Scientist: The target is a biotin/lipoyl-containing protein from Desulfobulbus, possibly just one domain of it: MNAISRYKVTVDGITYHVQVEDETGEVSEVRRSDQPAAEGGASGKTVEVRTHLPGNIYEVLCAEGDRVKKGETVVILEAMKMESPIYATEDGVVKSVEVSKGQTVTAGQVLVTLG

The starting binder is a nanobody, numbered sequentially along its chain: QVQLQESGGGLVQAGGSLRLSCAASGRPSGLYAMAWFRQTPGKEREFVAAINISSDDELYADSVKGRLTISRGNAKNTVSLQMNVLKPDDTAVYYCAALKISPHRVTFYWGQGTQVTVSS

The two are predicted to dock like this:
């Protein structure tokens, strides 16, 4: 499965979330930060995506406002010299991102919340 | 798919030592880490230690560094937890876990647990 990179780009004071396929360089999604994901808005329900192991955040692959699907990689954790993907546990919209690249995390720590 | 058997739990006085063992069986291929967690009643499981099966790189919770040591056992797919200078706070059910990473999924396999009781 191809890796996807996500960026925030600000043009004329408007911030966009951009997805780029790493192998092709093709932009696969462009969405304004102030727009909710296409399949619905927040319902007040919050899902916490946590790590089971302590480690270091190798990469964060999602941003606040992004729509994600169950099984999609949202964070890559490094533990015991091994990259370990952290997957979204449900479909949803990213409500918050609690961690940054390079951050040390403990077991059970919330990484991303979905709404 | 993977079955885990812990042993070595028991009662020990504070300052004492215990050695736990865990063996993985069943369908053992594809494991790349084994770990120990512990749980007291009414609380969530707490990470203790882990070891990468291929590299022998070790990982410890801050609360146990210097006192508890995870290592590979003598038999294939076996790990041990050497527990030294035990404190009453170390009292818990200790669970062995095995970790498998697959595309789109991380799977933890859990043992039944072994009780460790540290009396003052």
């Amino acid at each position: 499965m191809n890796a996807i990179s996500r960026y925030k780009v600000t043009v004329d004071g408007i911030t966009y979330h951009v997805q780029v396929e790493d192998e092709t360089g093709e932009v696969s999604e462009v969405r304004r930060s102030d727009q909710p994901a296409a399949e619905g808005g927040a319902s007040g329900k919050t899902v916490e995506v946590r790590t089971h192991l302590p480690g270091n955040i190798y990469e964060v692959l999602c941003a606040e406002g992004d729509r994600v699907k169950k099984g999609e990689t949202v964070v890559i954790l490094e533990a015991m010299k091994m990259e370990s993907p952290i997957y979204a546990t449900e479909d949803g919209v990213v409500k918050s991102v609690e961690v940054s690249k390079g951050q040390t995390v403990t077991a059970g720590q919330v990484l991303v919340t979905l709404g | 798919q993977v079955q885990l058997q812990e042993s070595g739990g028991g009662l020990v006085q504070a300052g004492g030592s215990l050695r736990l063992s865990c063996a993985a069986s069943g369908r053992p291929s594809g494991l790349y880490a084994m770990a120990w967690f512990r749980q007291t009643p009414g609380k969530e499981r707490e990470f203790v230690a882990a070891i990468n099966i291929s590299s022998d790189d070790e990982l410890y919770a801050d609360s146990v560094k210097g006192r508890l040591t995870i290592s590979r056992g003598n038999a294939k797919n076996t790990v041990s937890l050497q527990m030294n200078v035990l404190k009453p706070d170390d009292t818990a059910v200790y669970y062995c876990a095995a970790l498998k990473i697959s595309p789109h999924r991380v799977t933890f396999y859990w043992g039944q647990g072994t009780q460790v009781t540290v009396s003052s």

All structures and binding outcomes here are computed rather than measured.

Does N52->H, in the binder's CDR2, undermine what the starting design already does well?

Colleague: Yes, it is predicted to undermine it badly. N52 lies against the target's M80 and hydrogen bonds to its backbone. With histidine, no reliable binding pose emerges, perhaps because the ring is too bulky there.

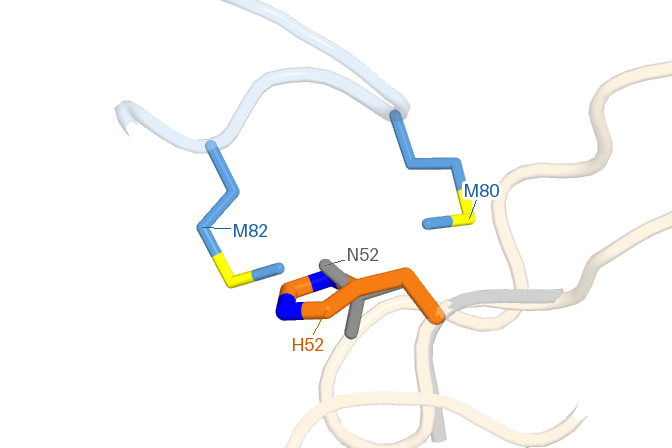
N52->H overlaid on the earlier pose near target M80 and M82, with the old side chain gray, the new one orange and target residues blue. These views use one predicted model apiece and draw its polar contacts as dashes; only those that persist from model to model count as bonds in the text.

Scientist: Would D57->R, also in CDR2, strengthen the grip?

Colleague: No, the predicted grip is far weaker. D57 touches the target's M80 and forms a salt bridge with its K81. Arginine would put a positive charge beside that lysine, which may explain why the complex has no convincing arrangement.

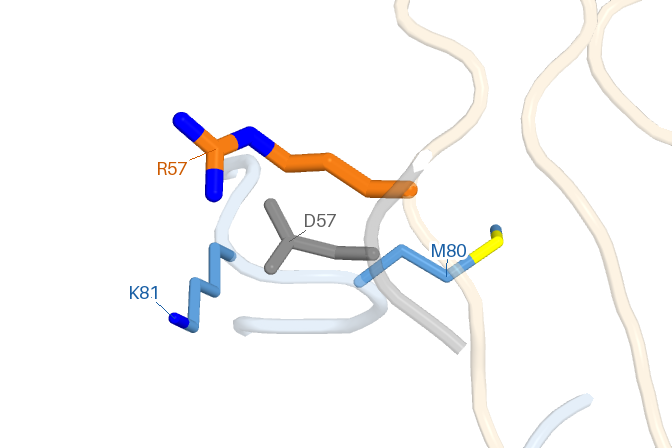
D57->R with target M80 and K81.

Scientist: Claim: I101->M, in CDR3, makes a better binder. Agree or disagree?

Colleague: Agree, it is predicted to bind better, and it becomes the current lead. Isoleucine rests against the target's S84 and P85, while methionine keeps only P85. An unbranched, flexible chain may fit this strand more comfortably, though the contacts alone don't explain the gain.

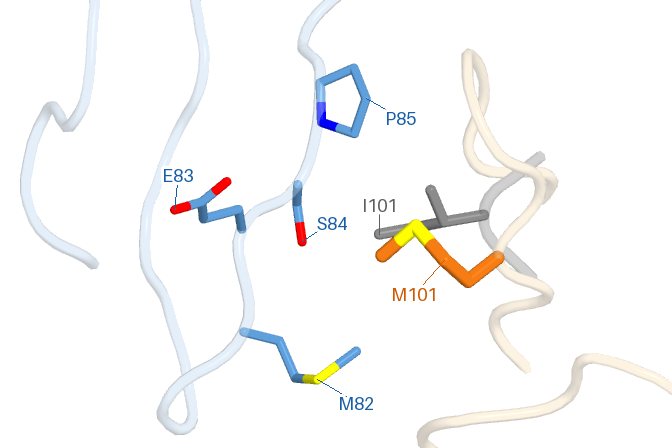
I101->M beside target M82, E83, S84 and P85, with the old binder overlaid on the new pose.

Scientist: Does P103->L, further along CDR3, undermine the current lead?

Colleague: No, it keeps pace in the predictions, so the lead stays. Neither proline nor leucine makes lasting contact with the target here.

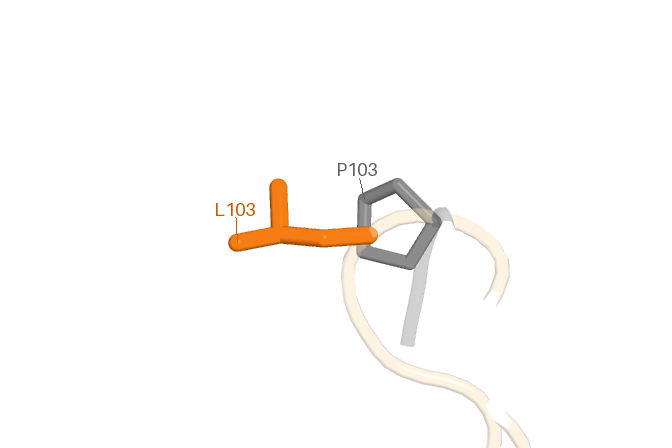
P103->L, with no target residue near enough to draw.

Scientist: Would R105->N, in the same loop, tighten binding?

Colleague: No, modelled binding stays roughly where it was, and we keep arginine. R105 hydrogen bonds through its backbone to the target's Y87. Asparagine only grazes Y87, but the binder's S102 and P103 gain backbone hydrogen bonds to it, which may compensate.

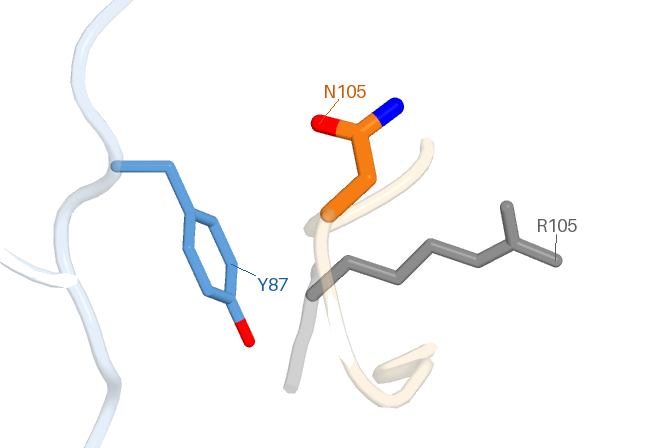
R105->N beside target Y87, with the old binder overlaid on the new pose.

Scientist: Suppose I claim that N52->D + D57->Y + L59->M beats the current lead.

Colleague: I disagree; it is expected to bind far worse. In the lead, all three CDR2 residues touch the target's M80, with D57 also pairing with K81 and L59 reaching P54. The variant has no dependable pose. Losing both the amide at 52 and the charge at 57 could matter, but I can't single out a replacement.

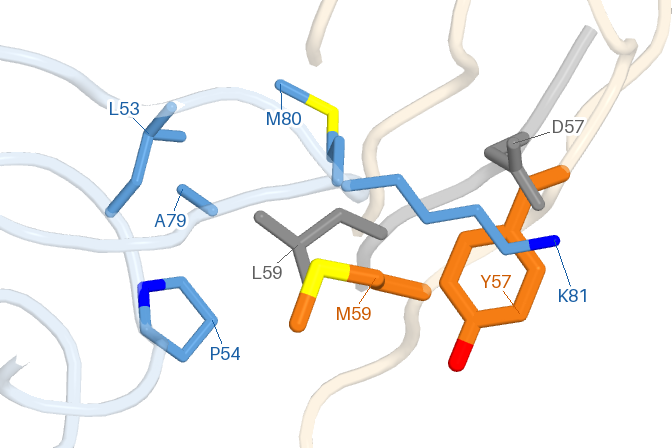
L59->M and D57->Y near target L53, P54, A79, M80 and K81.

Scientist: Does N52->H + H104->Y + R105->L undermine the current lead?

Colleague: Yes, severely, according to the predictions. The lead's N52 holds the target's M80, while H104 brushes Y87 and R105 bonds to it through the backbone. No trustworthy pose remains. N52->H has that effect alone, so this says little about the two CDR3 replacements.

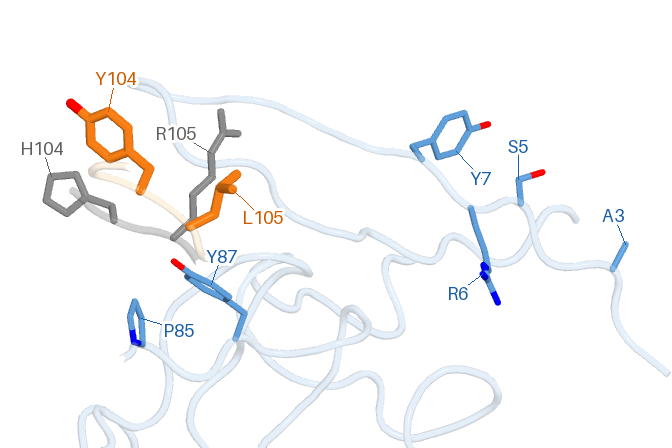
H104->Y and R105->L near target residues including Y7, P85 and Y87.

Scientist: Would A50->K, in CDR2, strengthen the hold?

Colleague: No, the computed hold is much weaker. The small A50 sits directly against the target's M80, and with lysine the binder finds no credible placement. A long, charged chain probably cannot fit beside that hydrophobic methionine.

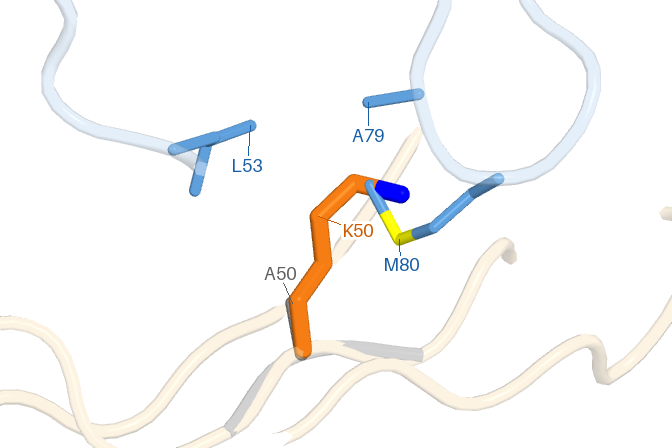
A50->K overlaid on the earlier pose near target L53, A79 and M80.

Scientist: Agree or disagree: A33->G, in CDR1, gives a better binder?

Colleague: Disagree; it is predicted to be about equal, so alanine stays. Removing the methyl group loses a contact with the target's M80, while the binder's L59 picks up the target's A79. That methyl seems dispensable.

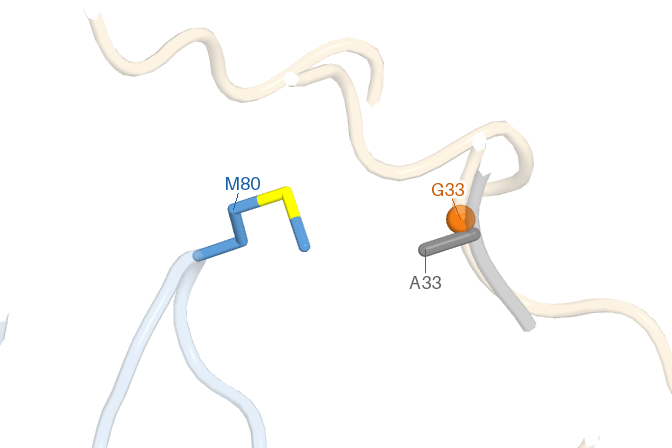
A33->G beside target M80.

Scientist: Does A33->P undermine the current lead, then?

Colleague: Yes, predicted binding is worse. Proline keeps the target's M80 and adds M82. The binder's M101 also reaches M82, but its Y32 loses that contact. Since glycine is tolerated, proline's ring may crowd the site or strain the backbone.

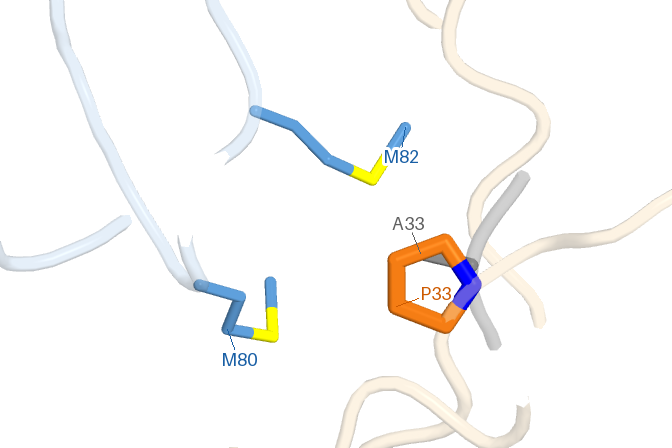
A33->P beside target M80 and M82.

Scientist: Would N52->G + F108->H, spanning CDR2 and CDR3, improve the grip?

Colleague: No, it weakens the modelled grip. Glycine gives up the hydrogen bond to the target's M80 and hardly meets it, and the binder's A50 loses M80 as Y32 gains it. Histidine at 108 only skims the target's H52, where phenylalanine sits snugly. Either replacement could be responsible.

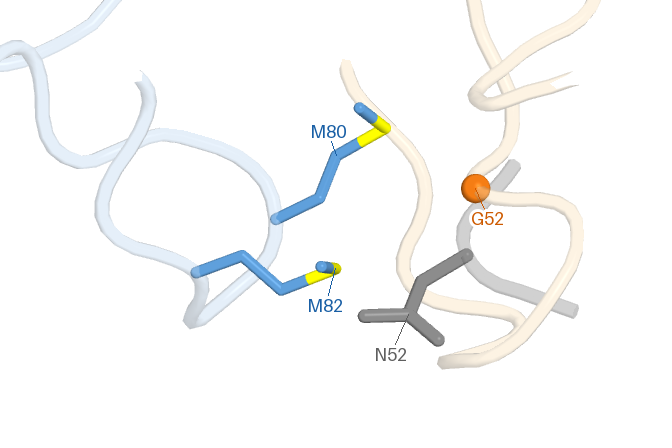
N52->G beside target M80 and M82.

Scientist: My next claim is that R105->E + V106->T, both in CDR3, binds better than the current lead.

Colleague: Agreed, it is predicted to bind better, and both replacements carry forward. Position 105 trades its backbone hydrogen bond to the target's Y87 for a light touch. V106 leans on the target's P85, whereas threonine just brushes P85 and Y87. The binder's A33 also loses M80. These thinner contacts don't account for the gain, and neither replacement is tested alone.

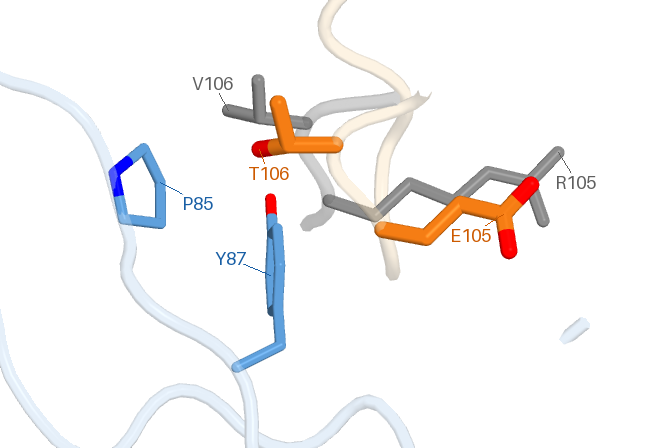
V106->T and R105->E beside target P85 and Y87, with the old binder overlaid on the new pose.

Scientist: Does L31->R, in CDR1, undermine what that lead does well?

Colleague: No, it builds on it in the predictions and becomes the current lead. Leucine has no lasting contact, while arginine lies along the target's M82. The binder's A33 regains M80, its N52 reaches M82, and its framework F37 meets the target's H52. Meanwhile, its Y32 loses M82, and M101 loses S84 and P85. Arginine's reach may help the binder settle differently around the methionines.

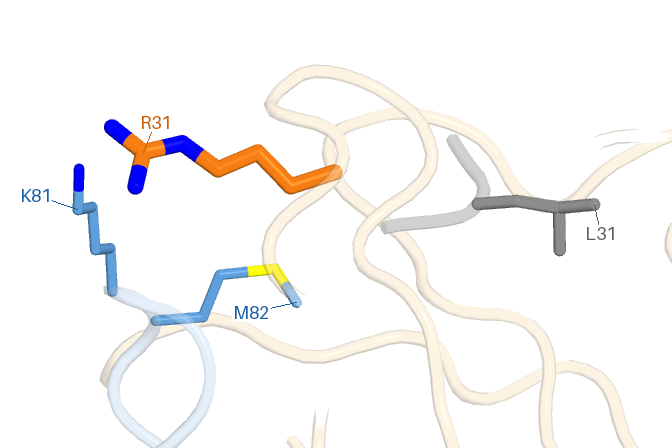
L31->R beside target K81 and M82, with the old binder overlaid on the new pose.

Scientist: Would D57->E + P103->L + H104->Y strengthen the grip?

Colleague: Yes, it strengthens predicted binding, and all three join the current lead. E57 still touches the target's M80 and K81, though without the salt bridge. P103 by now meets the target's E83, and leucine extends that to Y58 and I76. Y104, like histidine, only grazes P85 and Y87, and the binder's M101 regains S84. Leucine's new hydrophobic contacts are a plausible cause, but it comes with two other changes and is neutral alone in the earlier design.

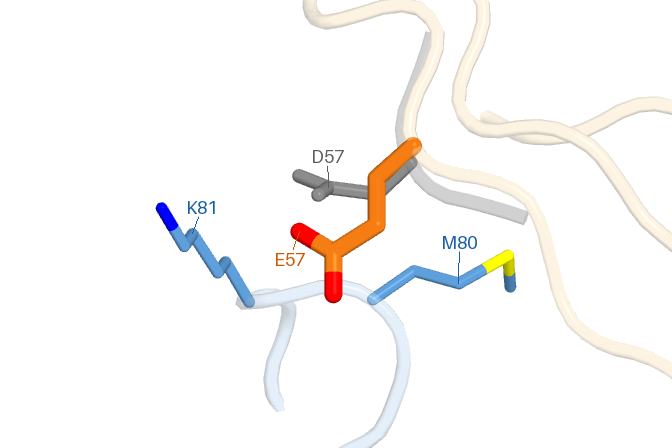
D57->E beside target M80 and K81.

Scientist: Claim: N52->G by itself improves on the current lead.

Colleague: Disagree; the prediction is about equal, so asparagine stays. Glycine loses the hydrogen bond to the target's M80 and most of the contact with M80 and M82, but the binder's E57 gains a salt bridge to K81. The hydrogen bond therefore looks expendable in this design, which fits histidine's earlier trouble being bulk.

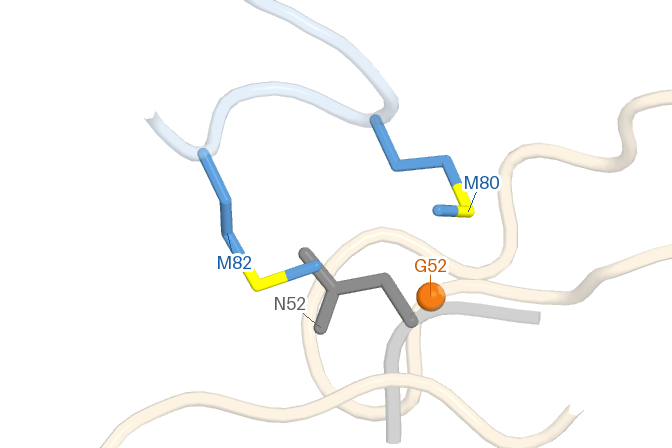
N52->G with target M80 and M82.

Scientist: Does K100->R + F108->Y, in CDR3, undermine the current lead?

Colleague: Yes, it is expected to bind worse, so we keep neither. Neither lysine nor arginine at 100 engages the target steadily. Tyrosine keeps phenylalanine's contact with the target's H52, while the binder's M101 loses S84. The added hydroxyl might shift the loop, but the two effects can't be separated.

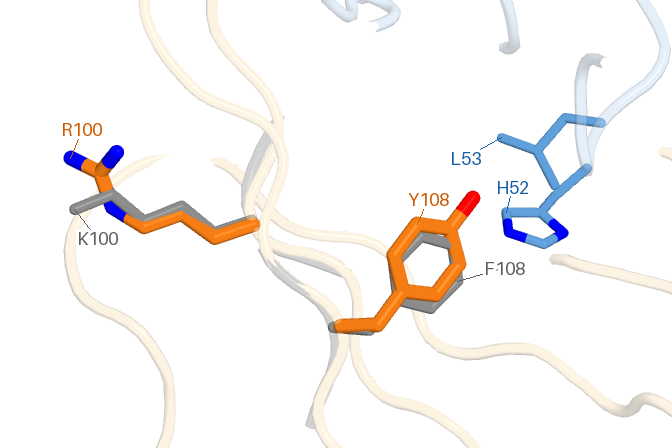
F108->Y and K100->R near target H52 and L53.

Scientist: Which design comes out best overall?

Colleague: The one carrying L31->R + D57->E + I101->M + P103->L + H104->Y + R105->E + V106->T. It has a confidently modelled interface and is predicted to bind far better than the start: QVQLQESGGGLVQAGGSLRLSCAASGRPSGRYAMAWFRQTPGKEREFVAAINISSDEELYADSVKGRLTISRGNAKNTVSLQMNVLKPDDTAVYYCAALKMSLYETTFYWGQGTQVTVSS

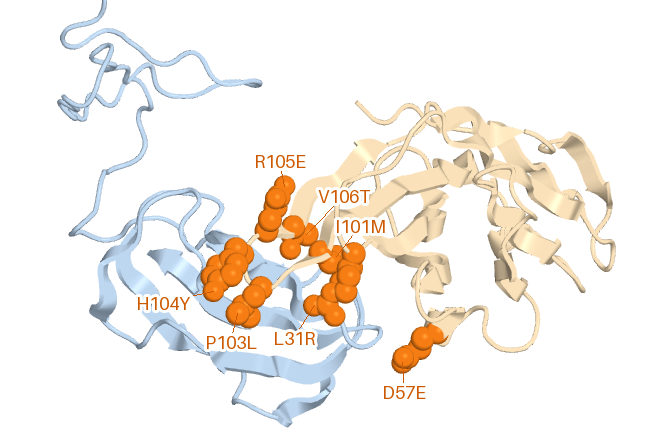
The whole final complex, with the target pale blue, the binder pale orange and side chains that differ from the start as orange spheres.

Scientist: So what does this target want from a binder?

Colleague: The predictions favor a close, largely hydrophobic fit around the target's M80, supplied by the binder's A33, A50, N52, L59 and M101. Positions 33, 50 and 52 suit small side chains, and 101 suits flexible methionine, which finally also reaches the target's L53, M82 and S84.

At the edge, they favor an acidic residue at 57 near the target's K81, and arginine at 31. In the final model, that arginine lies on M82, hydrogen bonds to the K81 backbone and forms a salt bridge with E83.

Along the target's strand, the binder's S102 pairs backbones with E83, and T106 hydrogen bonds with S84, P85 and Y87. Hydrophobic residues cover the rest: binder L103 meets target Y58 and I76, binder F47 meets L53, P54 and A107, binder L99 meets L53, and binder F108 meets the target's H52.

The predictions argue against lysine at 50, histidine at 52, arginine at 57 and proline at 33. Keeping phenylalanine at 108 also looks prudent, though its replacements are only tested alongside other changes.